Side-chain preferences of a nanobody modelled against a peptidoglycan binding-like domain

The surface covered by the nanobody consisted of short stretches of helix and their neighboring loops, and presented aromatic rings alongside acidic and small polar side chains. It belonged to a peptidoglycan binding-like domain-containing protein from a Candidatus Nealsonbacteria bacterium. All structures and outcomes described here were computed, so the effects on binding are best read as plausible estimates that no experiment has checked.

Target sequence: MTIEELKVKIAEISAFIAQLKAQIAQLLEKEVTEEIPANYRFTINLEYGQTNDDVRYLQIFLKAQGQEIYPEGIVSGWFGPLTKKAVIHFQEKYAQDILVPWELTAGTGFVGQTTRDKINEILGN

Starting nanobody sequence: QVQLVESGGGLVQVGGSLRLSCVVSGSTPPRYIMGWYRQAPGKRREMVADIGTNGYTAYAGSVKGRFTISRDNAKKTSYLQMNNVKPEDTGVYYCRLYTTDDYWGQGTQVTVSS

In silico complex, binder last:
Amino acid sequence: MTIEELKVKIAEISAFIAQLKAQIAQLLEKEVTEEIPANYRFTINLEYGQTNDDVRYLQIFLKAQGQEIYPEGIVSGWFGPLTKKAVIHFQEKYAQDILVPWELTAGTGFVGQTTRDKINEILGN
Amino acid sequence: QVQLVESGGGLVQVGGSLRLSCVVSGSTPPRYIMGWYRQAPGKRREMVADIGTNGYTAYAGSVKGRFTISRDNAKKTSYLQMNNVKPEDTGVYYCRLYTTDDYWGQGTQVTVSS
Repeated sequence: MTIEELKVKIAEISAFIAQLKAQIAQLLEKEVTEEIPANYRFTINLEYGQTNDDVRYLQIFLKAQGQEIYPEGIVSGWFGPLTKKAVIHFQEKYAQDILVPWELTAGTGFVGQTTRDKINEILGN
Repeated sequence: QVQLVESGGGLVQVGGSLRLSCVVSGSTPPRYIMGWYRQAPGKRREMVADIGTNGYTAYAGSVKGRFTISRDNAKKTSYLQMNNVKPEDTGVYYCRLYTTDDYWGQGTQVTVSS
């Protein structure tokens, strides 16, 4: 193996190492992003336009409820249109507990008192 | 098409009482939630109380036992009775009407003075 061939191989290995480090960073970020802290409770209202960790935990929860609830499954920490639709689907699935106390028949997309109570119940907190 | 008009804001002394009103005009669905929210300077807008068409209520912990939300469905009006007010109750109070759609009033200032 020539000196030039060794230099090319070092460059390829260096590029591969950089790629693996980037993949490790993405996996670590995804693992943190996909986790709700133990004993976490939803204690504040969440709604369209908010960006925070409470919204990120909501998205993790909604993703875990399955494809009928949150087919996109995006965990961004931003309460956008897809998160709102997922909340509506969740509220309509659990209408008896979430909507009926208010005499509503359609989901609001607001994570208010009865929605938070149902989420916390499912989480066991 | 739906419009909300708050009234009853103003200056109130610590420990005093104030009653806010919100009148809804325009075409509304048969069932909706009316709410009161407030925003202090430099803070995020926060829920104070919600009331459903059937009278079901929810309150923020900071106002339970002091504030009472009510509504008159025939007049399309919600009320927030604020008793034993504290300095931290100072802010702009917004009326909200929501179901799948979401409407806000312009707000009314409440200032609690010592």

Residues were numbered sequentially along each chain, without an antibody numbering scheme. In the starting model, the nanobody's CDR1 and CDR2 loops lay over target residues P101 to L104, while CDR3 faced the target's E47, T108 and F110. All substitutions were in the nanobody, and each design was built from, and compared with, the best design so far.

The first design carried G52K+T100V. G52 in CDR2 grazed the target's W102, and T100 in CDR3 lay lightly against target residues K84, A106, G107 and T108. The pair was computed to be strongly unfavorable, and no reliable pose was found. Lysine may have needed room that glycine's position did not offer, or valine may have lacked a useful hydroxyl, but the two effects could not be separated.

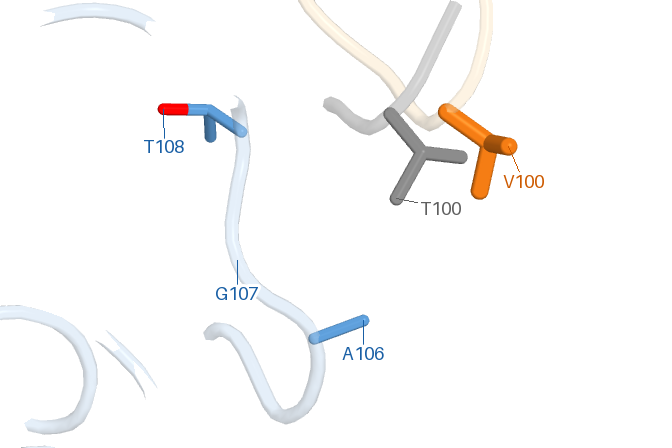
T100V laid onto the earlier pose near target A106, G107 and T108, with the old side chain in gray, the new one in orange and target residues in blue. The close-ups each come from a single predicted structure, whose polar contacts are dashed; only those that persist from model to model count as bonds in the text.

N54K changed a CDR2 asparagine that hydrogen-bonded to the backbone of the target's P101 and rested against its E103. The modelled interface improved, and this became the best design so far. K54 gave up the hydrogen bond but stayed against E103. Although no salt bridge was seen, a positive charge near that glutamate probably outweighed the lost bond.

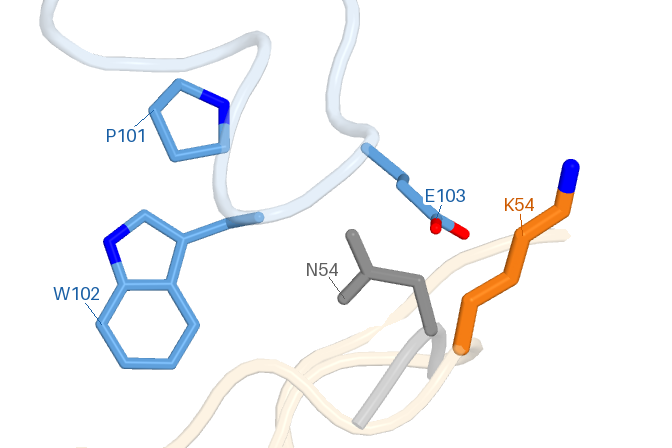
N54K with target residues P101, W102 and E103.

K54R then exchanged that lysine, lying against the target's E103, for arginine. The prediction was essentially unchanged, and lysine was retained. R54 kept the contact and formed a salt bridge with E103, while the nanobody's framework residue Y37 came to rest on the target's F110. These additions brought no net gain, suggesting that either long, basic side chain served about equally well.

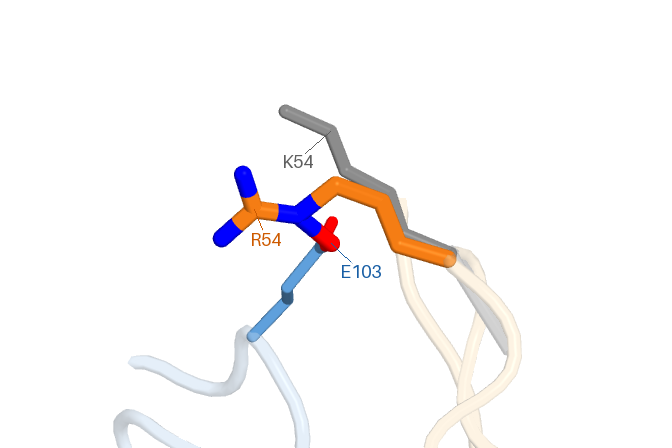
K54R beside target E103.

G52L+Y56H altered CDR2 at the glycine skirting the target's W102 and at a tyrosine seated on target residues P101, W102 and T114. This design came out far behind in the prediction and had no dependable pose. Leucine could have crowded the tryptophan, while histidine offered a smaller, more polar ring to a largely nonpolar patch. Both designs that enlarged G52 had fared badly, although each carried another substitution.

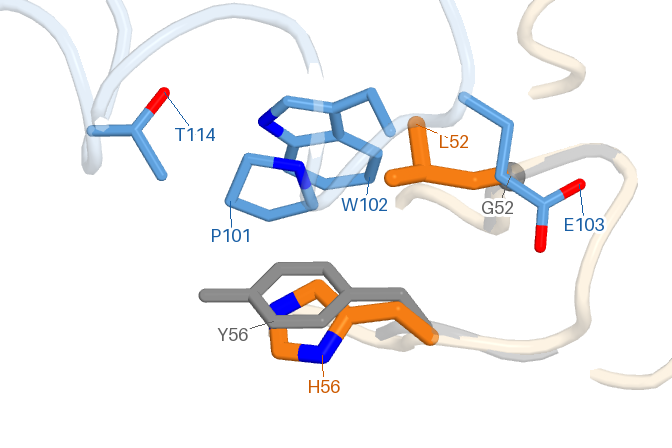
Y56H and G52L placed on the earlier pose, with target P101, W102, E103 and T114.

In K54Y+R96V, the lysine beside the target's E103 was replaced together with a CDR3 arginine that formed a salt bridge to the target's E47. The modelled interface deteriorated sharply, leaving the nanobody's placement uncertain. Each substitution removed a positive charge next to a target glutamate, so either or both could have been responsible.

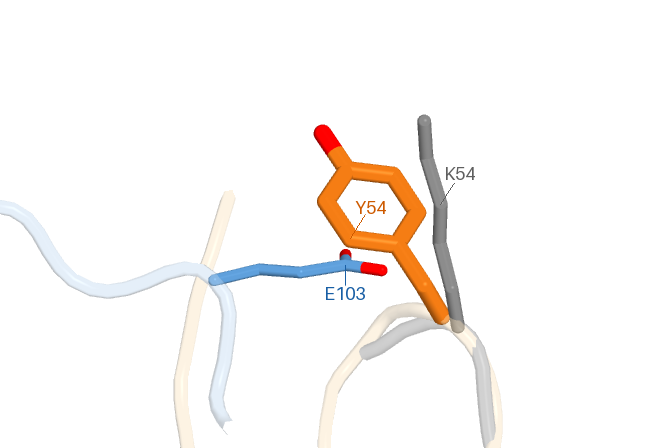
K54Y superimposed on the earlier pose beside target E103.

Y98I replaced a CDR3 tyrosine that lay across the target's T108 and F110. The substitution was computed to be unfavorable. I98 still reached the same residues, so the difference presumably lay in the quality of the fit: a flat ring can cover a phenylalanine and its surroundings more broadly than a short, branched side chain.

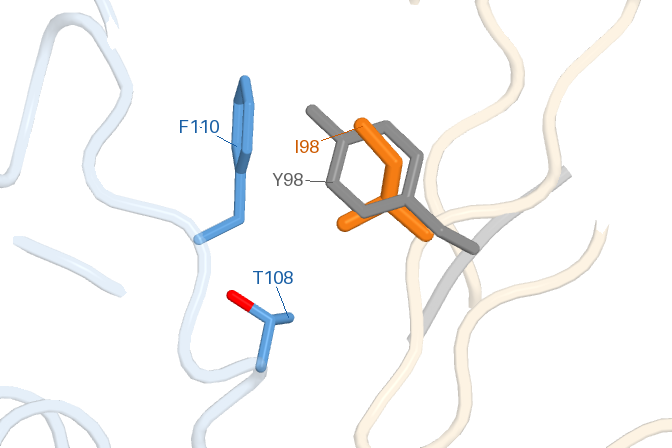
Y98I against target T108 and F110.

D102L removed a CDR3 aspartate that sat close to the like charge of the target's E47. In the prediction the design fell far behind, with no trustworthy pose. The contacts did not explain this, since removing a repulsion would ordinarily help. The aspartate may have supported the shape of CDR3, or leucine may have been poorly suited to such polar surroundings.

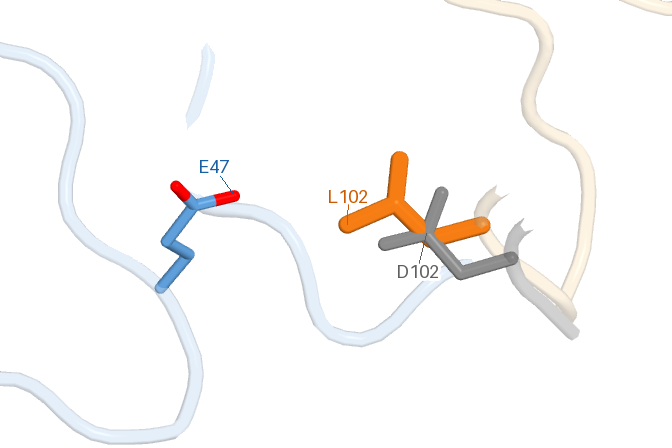
D102L near target E47.

Y56F took the hydroxyl off the CDR2 tyrosine resting on target residues P101, W102 and T114. This was computed to be favorable, and it joined N54K in the best design so far. F56 kept the same partners. The ring therefore appeared to be the useful part, whereas the hydroxyl may have been shielded from water without gaining a hydrogen bond in return.

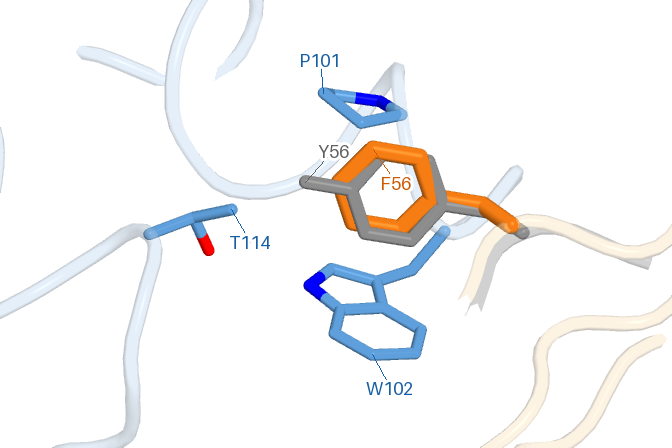
Y56F against target P101, W102 and T114.

F56Y+T99G restored that hydroxyl to the ring on the target's P101, W102 and T114, and removed the side chain of a CDR3 threonine that brushed the target's L104 and T108. The modelled interface deteriorated. Y56 kept the ring's contacts, and G99 lay loosely by target L104, G107 and T108. The nanobody's T100, however, lost hydrogen bonds it had made in the best design so far, from its own backbone to the target's K84 and to the backbone of the target's G107. Reversing Y56F probably accounted for some of the decline, and glycine may also have loosened CDR3.

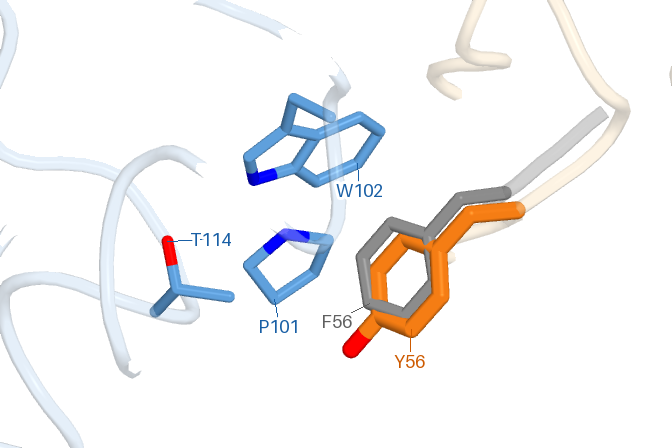
F56Y with target P101, W102 and T114.

Y32W+I51L involved residues at the margin of the interface: Y32 in CDR1 made only slight contact with the target's L104, as did I51 in CDR2 with its W102. The combination was computed to be highly unfavorable, and no convincing pose emerged. Such faint contacts offered little explanation. One or both residues may have mattered chiefly by holding the binding loops in shape.

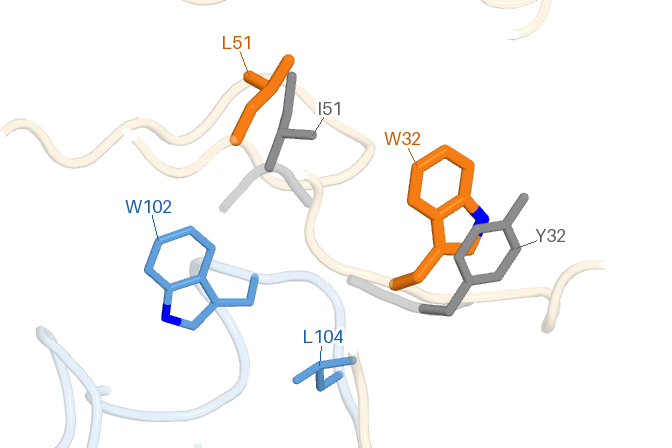
I51L and Y32W near target W102 and L104.

K54H put a histidine in place of the lysine against the target's E103. It came out behind in the prediction, even though H54 kept that contact and added a hydrogen bond to the glutamate. Histidine is shorter and mostly uncharged at neutral pH. Taken with the results for asparagine, lysine and arginine, this suggested that charge and reach mattered more here than a hydrogen bond.

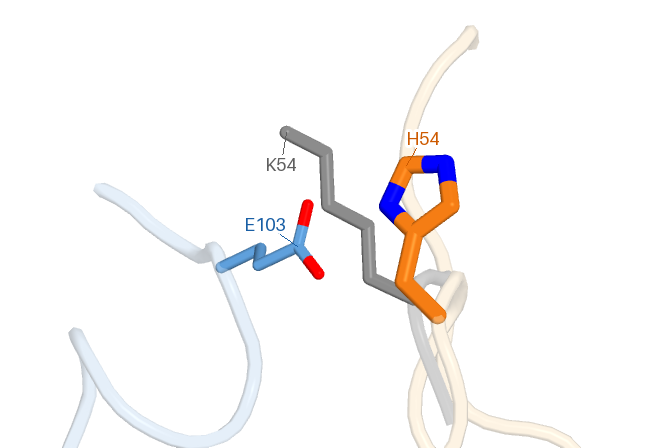
K54H beside target E103.

I33P+R96G replaced a CDR1 isoleucine nestled against the target's W102 and L104, along with the arginine paired with the target's E47. A large deterioration of the modelled interface followed, and the pose could not be established. Proline might have distorted the backbone and weakened the hydrophobic contact, while glycine could not maintain the salt bridge. Their separate shares remained unknown.

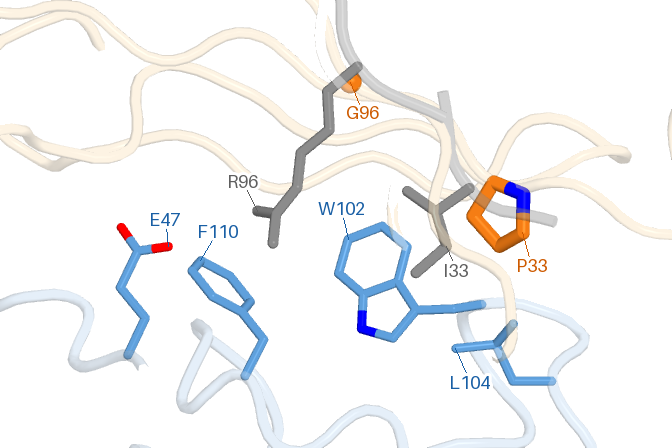
I33P and R96G with target E47, W102, L104 and F110.

I51V+R96F shortened the isoleucine at the edge of the target's W102 and put an aromatic ring in place of the arginine bridging to the target's E47. The prediction placed this design far behind, without a reliable pose. Every design lacking R96 had now fared very poorly, which pointed to the salt bridge as important. The evidence was indirect, because R96 was never changed alone and the other substitution at I51 had also accompanied a large loss.

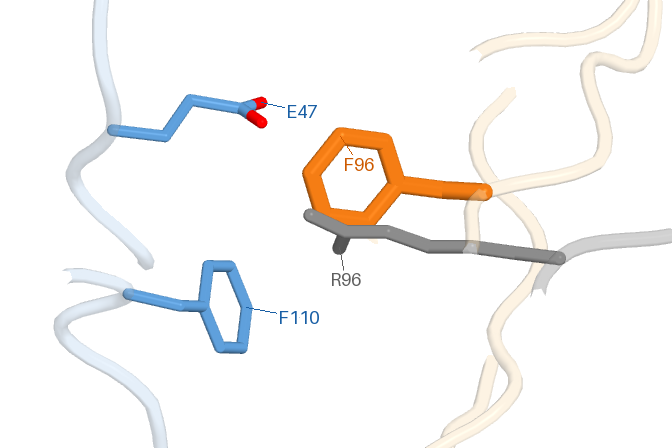
R96F near target E47 and F110.

Y98W+T99P enlarged the CDR3 ring lying on the target's T108 and F110 and replaced the adjacent threonine, which lightly touched target L104 and T108. Together they were computed to be unfavorable. W98 kept the tyrosine's partners and P99 sat more closely against L104 and T108, but the nanobody's R96 lost its salt bridge to E47, and its T100 lost the hydrogen bonds to K84 and G107. The bulkier ring or the rigid proline probably shifted CDR3, gaining local packing at the expense of polar contacts.

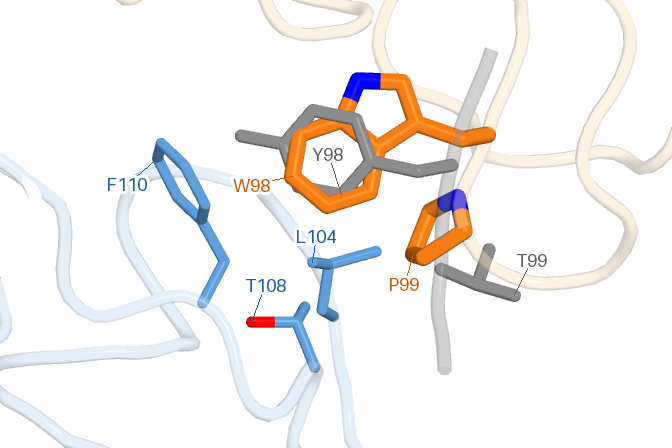
Y98W and T99P against target L104, T108 and F110.

Y59D+T99N combined a change at a CDR2 tyrosine that had no persistent target contact with another at the threonine bordering the target's L104 and T108. The design came out ahead in the prediction, and both substitutions were carried forward. D59 likewise made no steady contact, N99 only skimmed target L104, G107 and T108, and the backbone of the nanobody's T100 lost its hydrogen bond to the target's K84. The contacts did not account for the gain, and neither substitution could be credited alone.

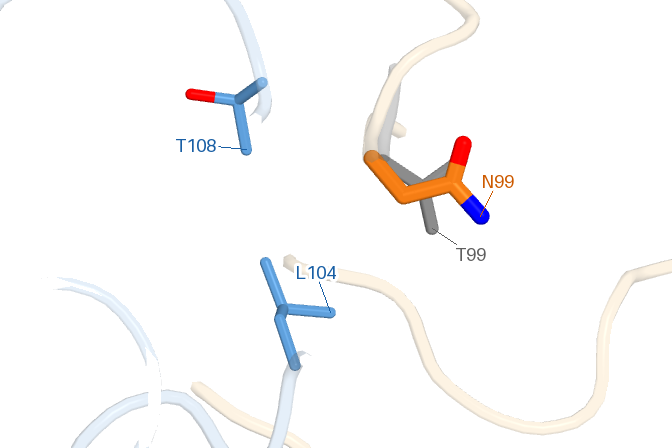
T99N near target L104 and T108.

I33W introduced a much larger side chain at the CDR1 position that fitted against the target's W102 and L104. The modelled interface deteriorated severely, and no dependable pose remained. As this was the only substitution, the likeliest reading was that a space suited to isoleucine could not accommodate tryptophan.

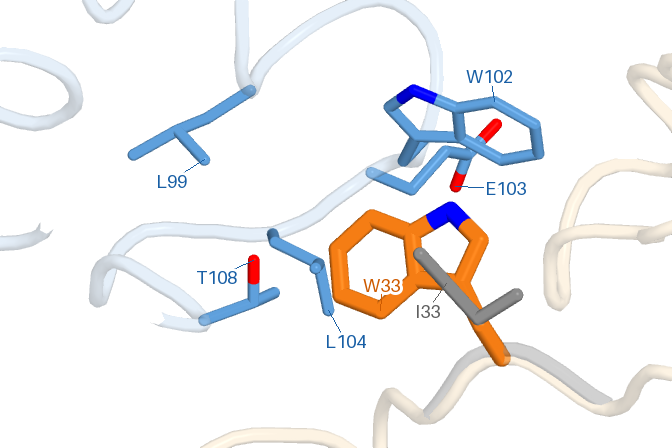
I33W laid onto the earlier pose among target L99, W102, E103, L104 and T108.

The best design overall carried N54K+Y56F+Y59D+T99N. It came out far ahead of the starting nanobody in the prediction, and its interface was modelled with confidence.

Final nanobody sequence: QVQLVESGGGLVQVGGSLRLSCVVSGSTPPRYIMGWYRQAPGKRREMVADIGTKGFTADAGSVKGRFTISRDNAKKTSYLQMNNVKPEDTGVYYCRLYNTDDYWGQGTQVTVSS

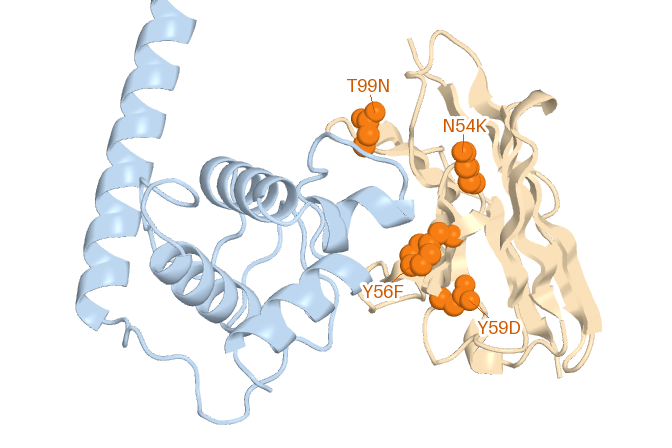
The whole final complex, with the target in pale blue, the nanobody in pale orange and the side chains that differ from the start as orange spheres.

The predictions favored a binder that surrounded the target's W102, here with nanobody residues I33, D50, F56 and A58, and covered its F110 with Y37 and Y98. Position 33 suited a compact hydrophobic side chain, position 56 favored phenylalanine over tyrosine, and position 98 favored tyrosine over isoleucine. Beside the target's glutamates, the preference was for long, positively charged side chains: lysine or arginine at position 54 for E103 and, on less direct evidence, arginine at position 96 for E47. Nanobody T100 added a hydrogen bond to the backbone of target G107, while D59 and N99 were favored only as a pair.

The predictions argued against tryptophan at nanobody position 33, histidine at 54 and leucine at 102, despite the apparent charge repulsion of the aspartate there. Paired substitutions also suggested caution in enlarging G52, altering Y32 or I51, or placing glycine or proline at position 99. An added contact did not by itself improve predicted binding, and the favored designs preserved the fit around the target's aromatic residues while matching its nearby negative charges.